# Mutational analysis of a minibinder against methylmalonyl-CoA epimerase

The site examined on bacterial methylmalonyl-CoA epimerase posed a problem of mixed chemistry. Nonpolar side chains and histidines lay among lysines and acidic residues, so a binder had to cover hydrophobic surface while accommodating charges of both signs.

Target sequence: MKKIEHIGIAVKDLEVSNDLFAALFGKPHYKIEAVESEGVRTSFFENGPNKIELLEPTSADSPIAKFLEKKGEGIHHIAFAVDDIEAELKRLEGEGFTILNKIPKKGADNKLVAFLHPKSTNGVLIELCQEIKP

Starting sequence of the 91-residue minibinder: SKEDADDLILLVFAVILATTPEARKKTIKELRKGKKRYKRRGANPLYLEIADRLIELAREGKGGEINKRAVAIMAPAFDDDDLPTLLKMLN

This is the structural model for those sequences.
């Protein structure tokens, strides 16, 4: 397991939090993306090697809206970069972590993605991502 | 219960990953075991409805149509209040 690839933070109001994190980093977000099927609108911040994703619900029925209702604003998930996601999943399963998808699936940005169930990681959704190289 | 909610999320992912007839049969068996458990514990009726829908998707080989990232996103705070939302994702 290598560096943190990004941290996802659940927020109630993306416009307010965009201003807050722009002040924190001294520069604005570089992209906003809405994925209606996931019920999420995301602002992307990059500060050196660090990526932050602010996650706003697109509706009251969004999974992020449900998270906010129960847990408030805060860290929703942490994504780690890995060189060999299949080997890492096998190792983590052997250590007793609960894997949601034991077979990695292609995700956004030409990456293989897998998730660990939050019950085995102190309530935090852990994502593993491997770049698919040409 | 929290245990049933956690188990249901795992069963959703089992359906997503069931790409062979053998995997689908195994997953349907686990779903049936889950249904018996939910019934015995008097769980929210939507657990049974979701399990039935998952069995249908597994039988039809349509687990790949489930939005796995949307399900993963709901997992950190998933409880009975989210059952209607999960059912909508499966339909």
């Amino acid at each position: 397991m290598k560096k943190i690839e990004h941290i996802g933070i659940a927020v109630k109001d993306l416009e307010v939090s965009n201003d807050l994190f722009a002040a924190l980093f001294g520069k604005p977000h570089y992209k906003i993306e809405a994925v209606e099927s996931e019920g999420v609108r995301t602002s992307f911040f990059e500060n050196g090697p660090n990526k932050i994703e602010l996650l706003e619900p697109t509706s009251a029925d969004s999974p992020i809206a449900k998270f906010l209702e129960k847990k408030g604003e805060g860290i929703h998930h942490i994504a780690f970069a890995v060189d060999d996601i299949e080997a890492e999943l096998k190792r983590l399963e052997g250590e007793g972590f609960t894997i949601l998808n034991k077979i990695p699936k292609k995700g956004a940005d030409n990456k293989l993605v897998a998730f660990l169930h939050p019950k085995s990681t102190n309530g935090v959704l852990i994502e593993l991502c491997q770049e698919i190289k040409p | 219960s929290k245990e049933d909610a956690d188990d249901l999320i795992l069963l959703v992912f089992a359906v997503i990953l069931a790409t062979t007839p053998e995997a689908r049969k195994k997953t349907i068996k686990e779903l049936r075991k889950g249904k018996k458990r939910y019934k015995r514990r008097g769980a929210n009726p939507l657990y049974l409805e979701i399990a039935d829908r998952l069995i249908e998707l597994a039988r039809e080989g349509k687990g790949g149509e489930i939005n796995k990232r949307a399900v993963a996103i709901m997992a950190p705070a998933f409880d009975d209040d989210d059952l209607p939302t999960l059912l909508k994702m499966l339909n």

All structures and outcomes reported here came from prediction, and none was measured. In each trial, a script mutated the best design so far, termed the parent sequence.

## Asn67Asp and Lys68Gly

Binder Asn67, in the loop before helix 4, hydrogen-bonded to target Ser37, including its backbone, while Lys68 in that helix lay against target Lys105. The predicted verdict on the double mutation was detrimental, and it was discarded.

Asp67 lost the backbone hydrogen bond and placed a negative charge near target Glu38, while Gly68 made no steady contact. Either repulsion or lost packing could have been responsible.

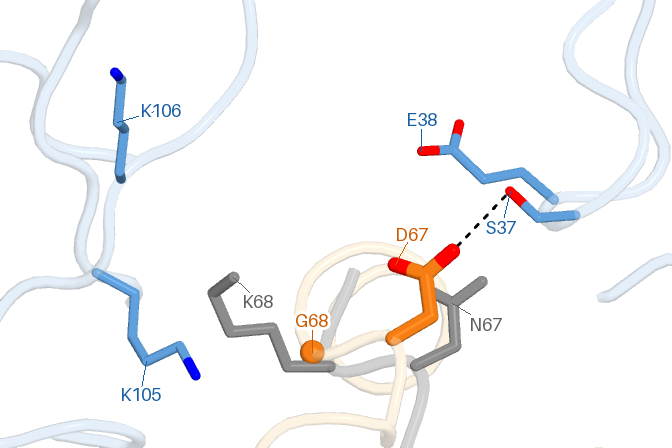
Asn67Asp and Lys68Gly near target Ser37, Glu38 and Lys105, with old side chains gray, new ones orange and target residues blue. Only one of the repeated predictions is pictured each time, with dashes for its possible hydrogen bonds; the text follows the consensus of the predictions, so the two can differ.

## Leu10Phe and Ala72Ile

Binder Leu10 in helix 1 touched target Thr98 and His117, and Ala72 in helix 4 touched target Phe115 and Leu125. With both mutations, the modelled association seemed to deteriorate sharply, and the parent sequence was retained.

The variant could not be placed reliably on the target. Both side chains had grown, so crowding was plausible, but neither mutation was tested alone.

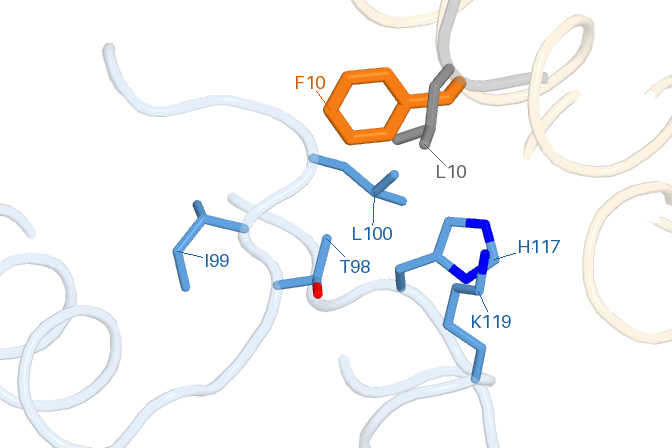
Leu10Phe with target Thr98, Leu100 and His117.

## Ile73Tyr

Binder Ile73 in helix 4 contacted target Glu38, Pro63, Ile64 and His76, and its backbone hydrogen-bonded to that histidine. In the Ile73Tyr variant, predicted binding was stronger than in the parent sequence, and the mutation was carried forward.

Tyr73 gave up the Glu38 contact, kept the others and reached target Val40 and His77. Elsewhere, binder Arg69 met target Phe115 and binder Thr85 met target Asp61, although binder Ala70 and Ala72 lost some packing. The longer aromatic side chain probably filled the histidine-lined region more completely.

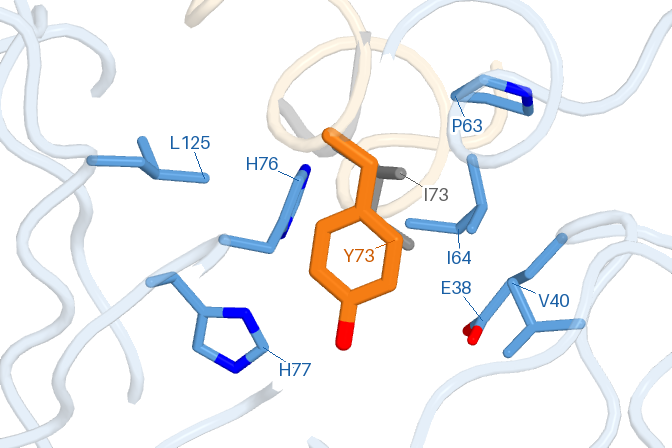
Ile73Tyr with target Val40, Pro63, His76 and His77.

## Pro76Glu

Binder Pro76, in the loop after helix 4, nestled among target Phe67, His76, Pro118 and Leu125. When the binder took on Pro76Glu, its engagement was predicted to be severely impaired, and the mutation was dropped.

No dependable bound arrangement emerged. A carboxylate was probably ill suited to these largely nonpolar surroundings, and the loop may also have needed the rigidity of proline.

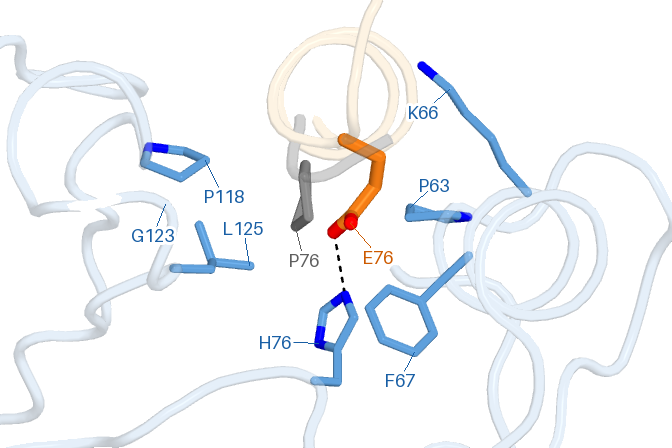
Pro76Glu with target Phe67, His76, Pro118 and Leu125.

## Ala77Arg

In the same loop, binder Ala77 touched target Phe67, Lys70 and Lys71, with a hydrogen bond from its backbone to that Lys70. The computed verdict on Ala77Arg was strongly detrimental, so alanine stayed.

The position of the binder became too uncertain to assign contacts. A long cationic side chain may have been both crowded and repelled beside the target lysines.

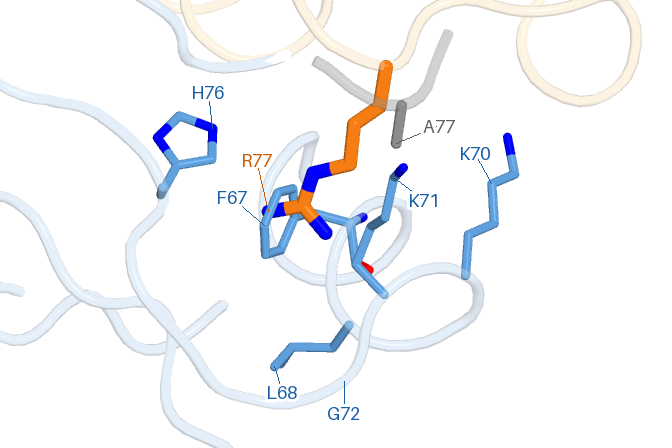
Ala77Arg, laid onto the pose of the parent sequence, with target Phe67, Lys70 and Lys71.

## Lys68Phe

Binder Lys68, at the start of helix 4, rested against target Lys105 alone. With Lys68Phe, the modelled association seemed to improve greatly, and the variant became the parent sequence.

Phe68 kept that contact and added target Val113 and Phe115. Binder Ile16 also reached target Lys105, and binder Tyr73 reached target Phe115. The ring probably covered a hydrophobic patch that lysine had left unused, while removing a positive charge from beside another.

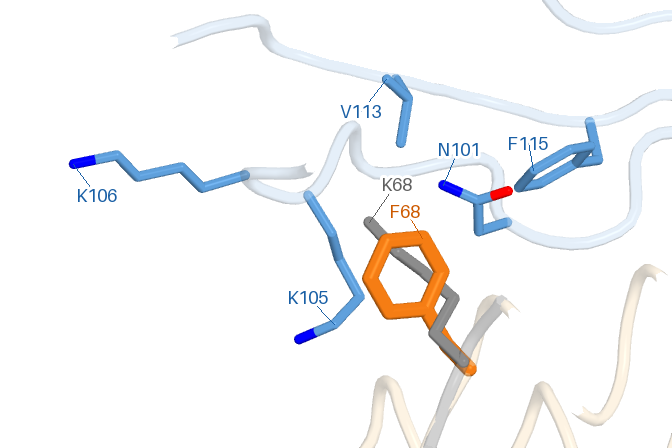
Lys68Phe with target Lys105, Val113 and Phe115.

## Ala51Val

Binder Ala51 in helix 3 had no persistent contact with the target. In the Ala51Val variant, predicted binding was about as strong as in the parent sequence, which was retained. Valine likewise made no lasting contact, which probably explained the indifference.

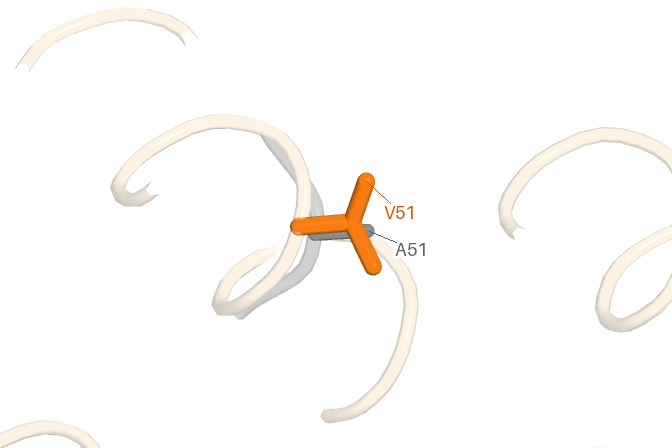
Ala51Val, with no target residue near enough to be drawn.

## Phe68Ile and Ala75Val

In binder helix 4, Phe68 covered target Lys105, Val113 and Phe115, and Ala75 touched target Pro118. The pair of mutations was predicted to be detrimental and was not adopted.

Ile68 touched target Asn101 and Lys105 but no longer Val113 or Phe115. Val75 added target His117, and contacts along binder helix 1 shifted. Loss of the ring was a plausible cause, although its effect could not be separated from that of Val75.

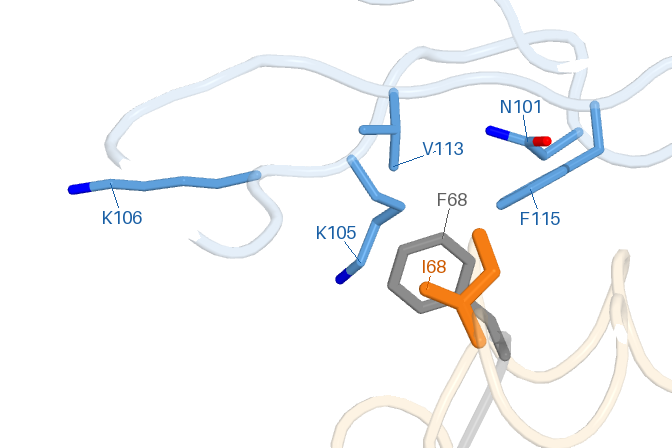
Phe68Ile with target Asn101, Lys105, Val113 and Phe115.

## Ala77Ser

Binder loop residue Ala77 lay against target Phe67, Lys70 and Lys71. With Ala77Ser, the computed association seemed to hold, and the parent sequence was unchanged.

Serine reproduced the contacts of alanine, including the backbone hydrogen bond. Taken with the arginine result, this suggested that the position accepted a small side chain even if it was polar.

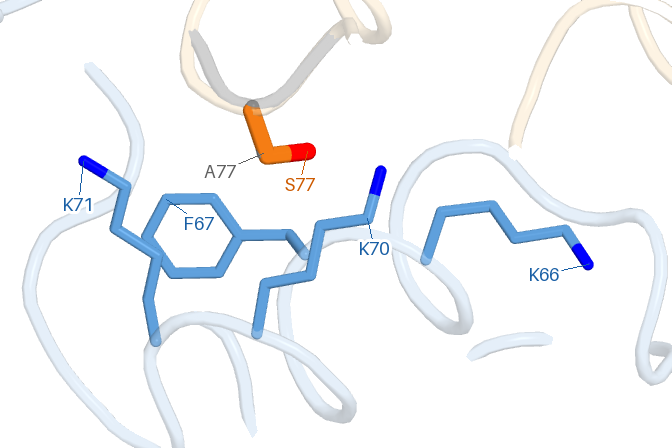
Ala77Ser with target Phe67, Lys70 and Lys71.

## Ile16Leu and Arg69Val

Binder Ile16 in helix 1 touched target Lys105. Binder Arg69 in helix 4 lay against target Glu38 and Phe115 and formed salt bridges with Glu38 and Glu127. Once the binder took on both mutations, its predicted engagement was impaired, and neither was kept.

Leu16 maintained its contact and Val69 retained the packing, but the salt bridges disappeared. Lost charge pairing was the likelier cause, though the trial did not isolate it.

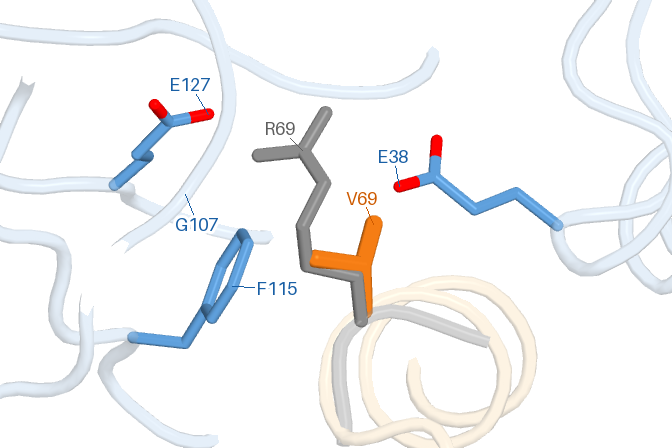
Arg69Val with target Glu38, Phe115 and Glu127.

## Tyr73Asp

Binder Tyr73 in helix 4 contacted target Pro63, His76, His77 and Phe115. In the Tyr73Asp variant, modelled binding was weaker than in the parent sequence, so tyrosine remained.

Asp73 kept the backbone hydrogen bond to target His76 but lost His77 and Phe115. Its charge lay near target Glu38, whose salt bridge to binder Arg69 vanished. Shorter reach and repulsion probably both contributed.

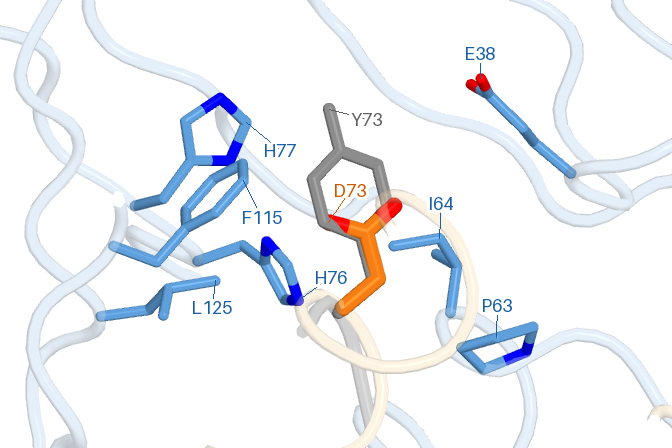
Tyr73Asp with target Glu38, His76, His77 and Phe115.

## Asp81Glu

Binder Asp81 in helix 5 only grazed target Lys70. The predicted verdict on Asp81Glu was inconsequential, and it was not carried forward. Glutamate offered the same charge and an equally marginal contact, consistent with a peripheral role.

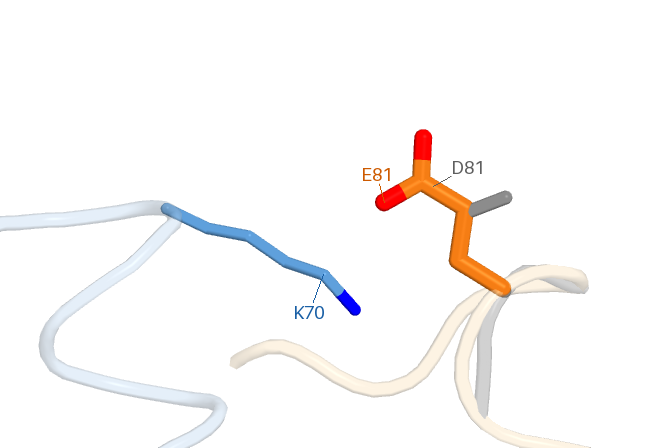
Asp81Glu with target Lys70.

## Ile9Ser

Binder Ile9 in helix 1 made only glancing contact with target Leu100 and His117. With Ile9Ser, the modelled association seemed to deteriorate, and the mutation was discarded.

Ser9 gained a hydrogen bond to target His117, so the contacts did not explain the result. Isoleucine may have supported the helix or its packing within the binder.

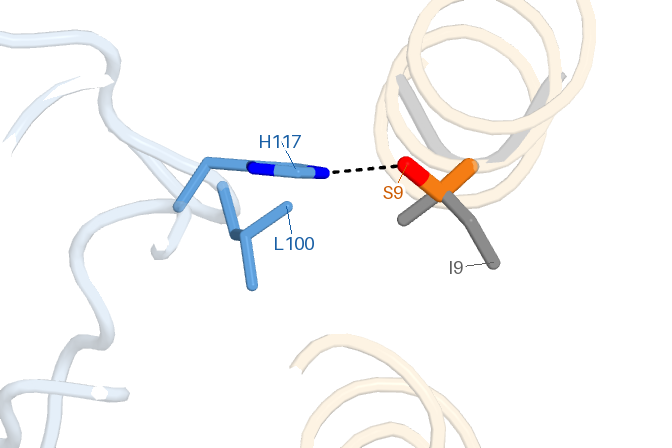
Ile9Ser with target Leu100 and His117.

## Pro76Ile

Binder loop residue Pro76 sat among target Phe67, His76, Pro118 and Leu125. When the binder took on Pro76Ile, its engagement was expected to be impaired, and proline was retained.

Ile76 kept these partners and added target Val124, but binder Met74, Ala75 and Ala77 lost contact with target Pro63, Pro118 and Phe67, respectively. Since a nonpolar replacement also fell short, proline probably helped to shape the loop and position its neighbours.

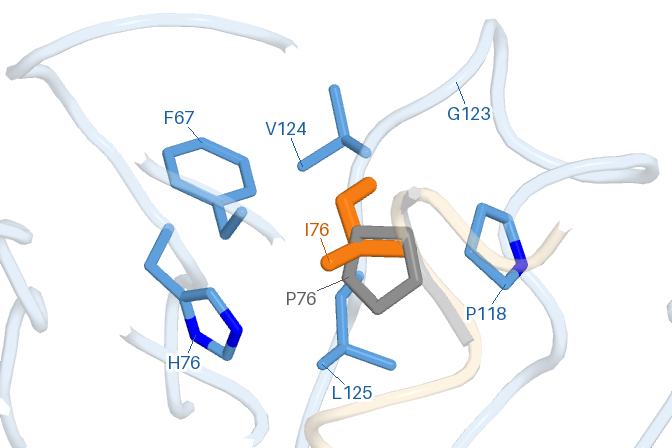
Pro76Ile with target Phe67, Pro118, Val124 and Leu125.

## Ala70Tyr

Binder Ala70 in helix 4 lay just within reach of target Ser37, Glu38 and Pro63. In the Ala70Tyr variant, computed binding was about as strong as in the parent sequence, which stayed in place.

Tyr70 leaned against target Glu38 and Pro63 and hydrogen-bonded to the backbone of target Asp61. Why these additions brought no benefit was not evident from the contacts.

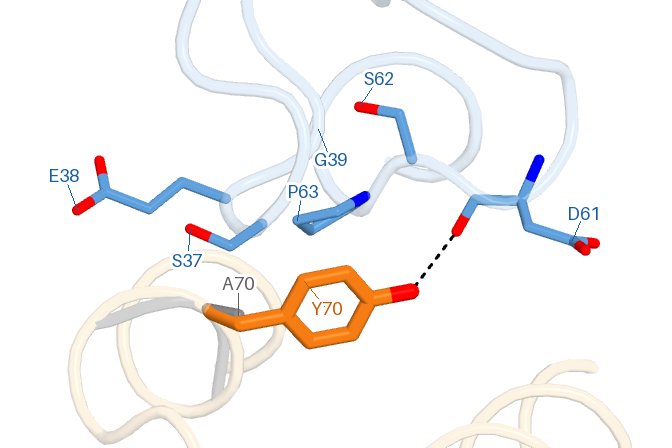
Ala70Tyr with target Glu38, Asp61 and Pro63.

## Thr85Tyr

Binder Thr85 in helix 5 touched target Asp61 and Lys66. Thr85Tyr was predicted to be inconsequential and was not adopted. Tyrosine kept both contacts and hydrogen-bonded to the lysine, a gain that competition with water may have offset.

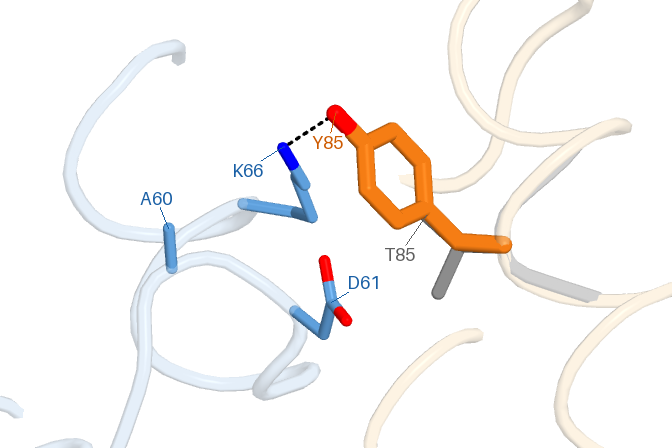
Thr85Tyr with target Asp61 and Lys66.

## Phe68Trp and Ala77Ser

Binder Phe68 in helix 4 covered target Lys105, Val113 and Phe115, while binder loop residue Ala77 adjoined target Phe67, Lys70 and Lys71. With both mutations, the predicted association seemed to hold, and the parent sequence was kept.

Both new residues preserved those contacts, although binder Asn67 lost a hydrogen bond to target Ser37 and binder Arg69 parted from target Phe115 and Glu127. Because Ala77Ser alone had been neutral, tryptophan appeared to be an acceptable aromatic substitute.

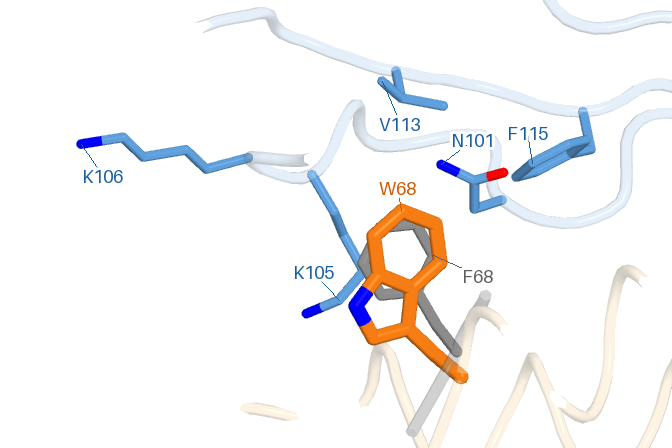
Phe68Trp with target Lys105, Val113 and Phe115.

## Leu17Asp and Ala70Lys

Binder Leu17 in helix 1 touched target Asn101 and Lys105, and Ala70 in helix 4 skimmed target Ser37, Glu38 and Pro63. In the double variant, predicted binding was stronger than in the parent sequence, and both mutations were carried forward.

Asp17 lay along target Asn101, Lys102 and Ile103 and hydrogen-bonded to the backbone of Lys102 and Ile103. Binder Lys70 settled against target Glu38 and Pro63 without forming a salt bridge, and binder Asn67 lost a hydrogen bond to target Ser37. A carboxylate suits exposed backbone amides, and lysine suits acidic surroundings, so either mutation or both could have helped.

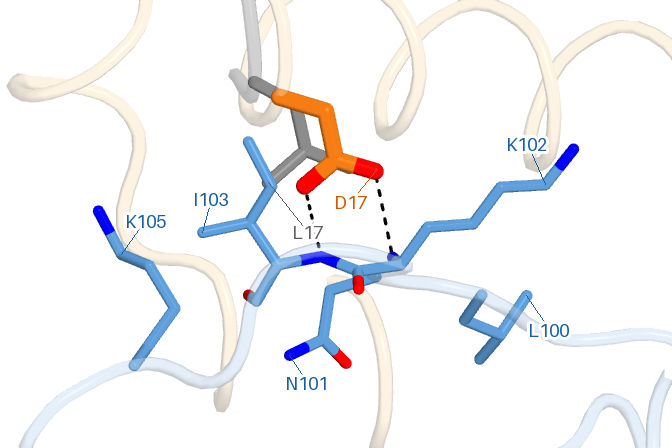
Leu17Asp with target Asn101, Lys102 and Ile103.

## Phe68Arg and Asp82Tyr

Binder Phe68 in helix 4 contacted target Lys105, Val113 and Phe115. Binder Asp82 in helix 5 touched target Lys66 and formed a salt bridge with target Lys70. The computed verdict on the pair of mutations was detrimental, and neither was retained.

Arg68 hydrogen-bonded to the backbone of target Lys106 but left Val113 and Phe115. Tyr82 touched target Pro63 and Lys66, while binder Asp81 took over the salt bridge. Binder Asp17, Tyr73 and Met74 also lost interactions. Uncovering the hydrophobic patch was a plausible cause, but Tyr82 may have contributed.

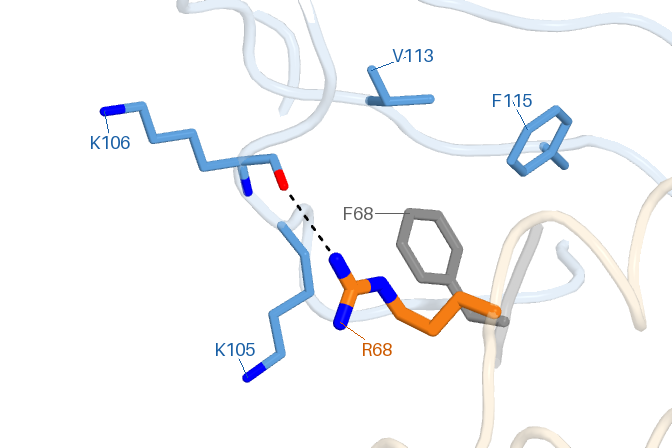
Phe68Arg with target Lys105, Lys106, Val113 and Phe115.

## The design with Leu17Asp, Lys68Phe, Ala70Lys and Ile73Tyr

The best design overall carried these four mutations. Its interface was modelled with confidence, and its predicted binding was far better than that of the starting design.

Final sequence: SKEDADDLILLVFAVIDATTPEARKKTIKELRKGKKRYKRRGANPLYLEIADRLIELAREGKGGEINFRKVAYMAPAFDDDDLPTLLKMLN

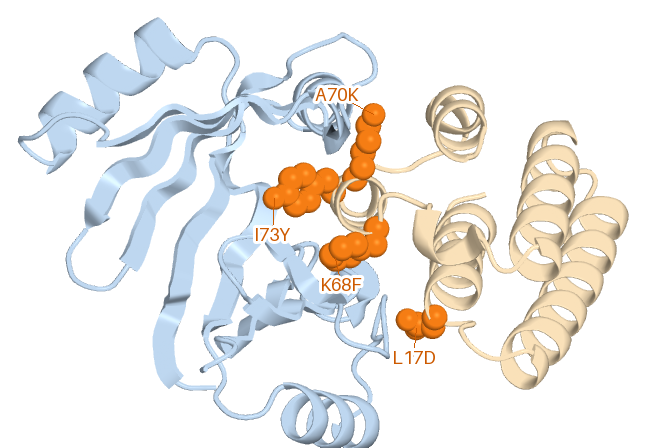
The final complex, with the target pale blue, the binder pale orange and the side chains that differ from the start as orange spheres.

The predictions favored an interface centred on binder helix 4 and the following loop. Position 68 did best with phenylalanine or tryptophan over target Val113 and Phe115, and position 73 with tyrosine beside target His76 and His77. The binder loop was best served by proline at 76 and a small residue at 77. Evidence from paired mutations was less direct, but supported binder Arg69 facing target Glu38 and Glu127, and the combination of binder Asp17 and Lys70.

The predictions disfavored aspartate at binder position 73, glutamate or isoleucine at 76, arginine at 77, serine at 9, and joint enlargement of positions 10 and 72. Added hydrogen bonds from tyrosine at 70 or 85 brought no clear gain. Overall, the models favored aromatic coverage of the target's nonpolar surface, complementary charges around it, and an undisturbed binder loop.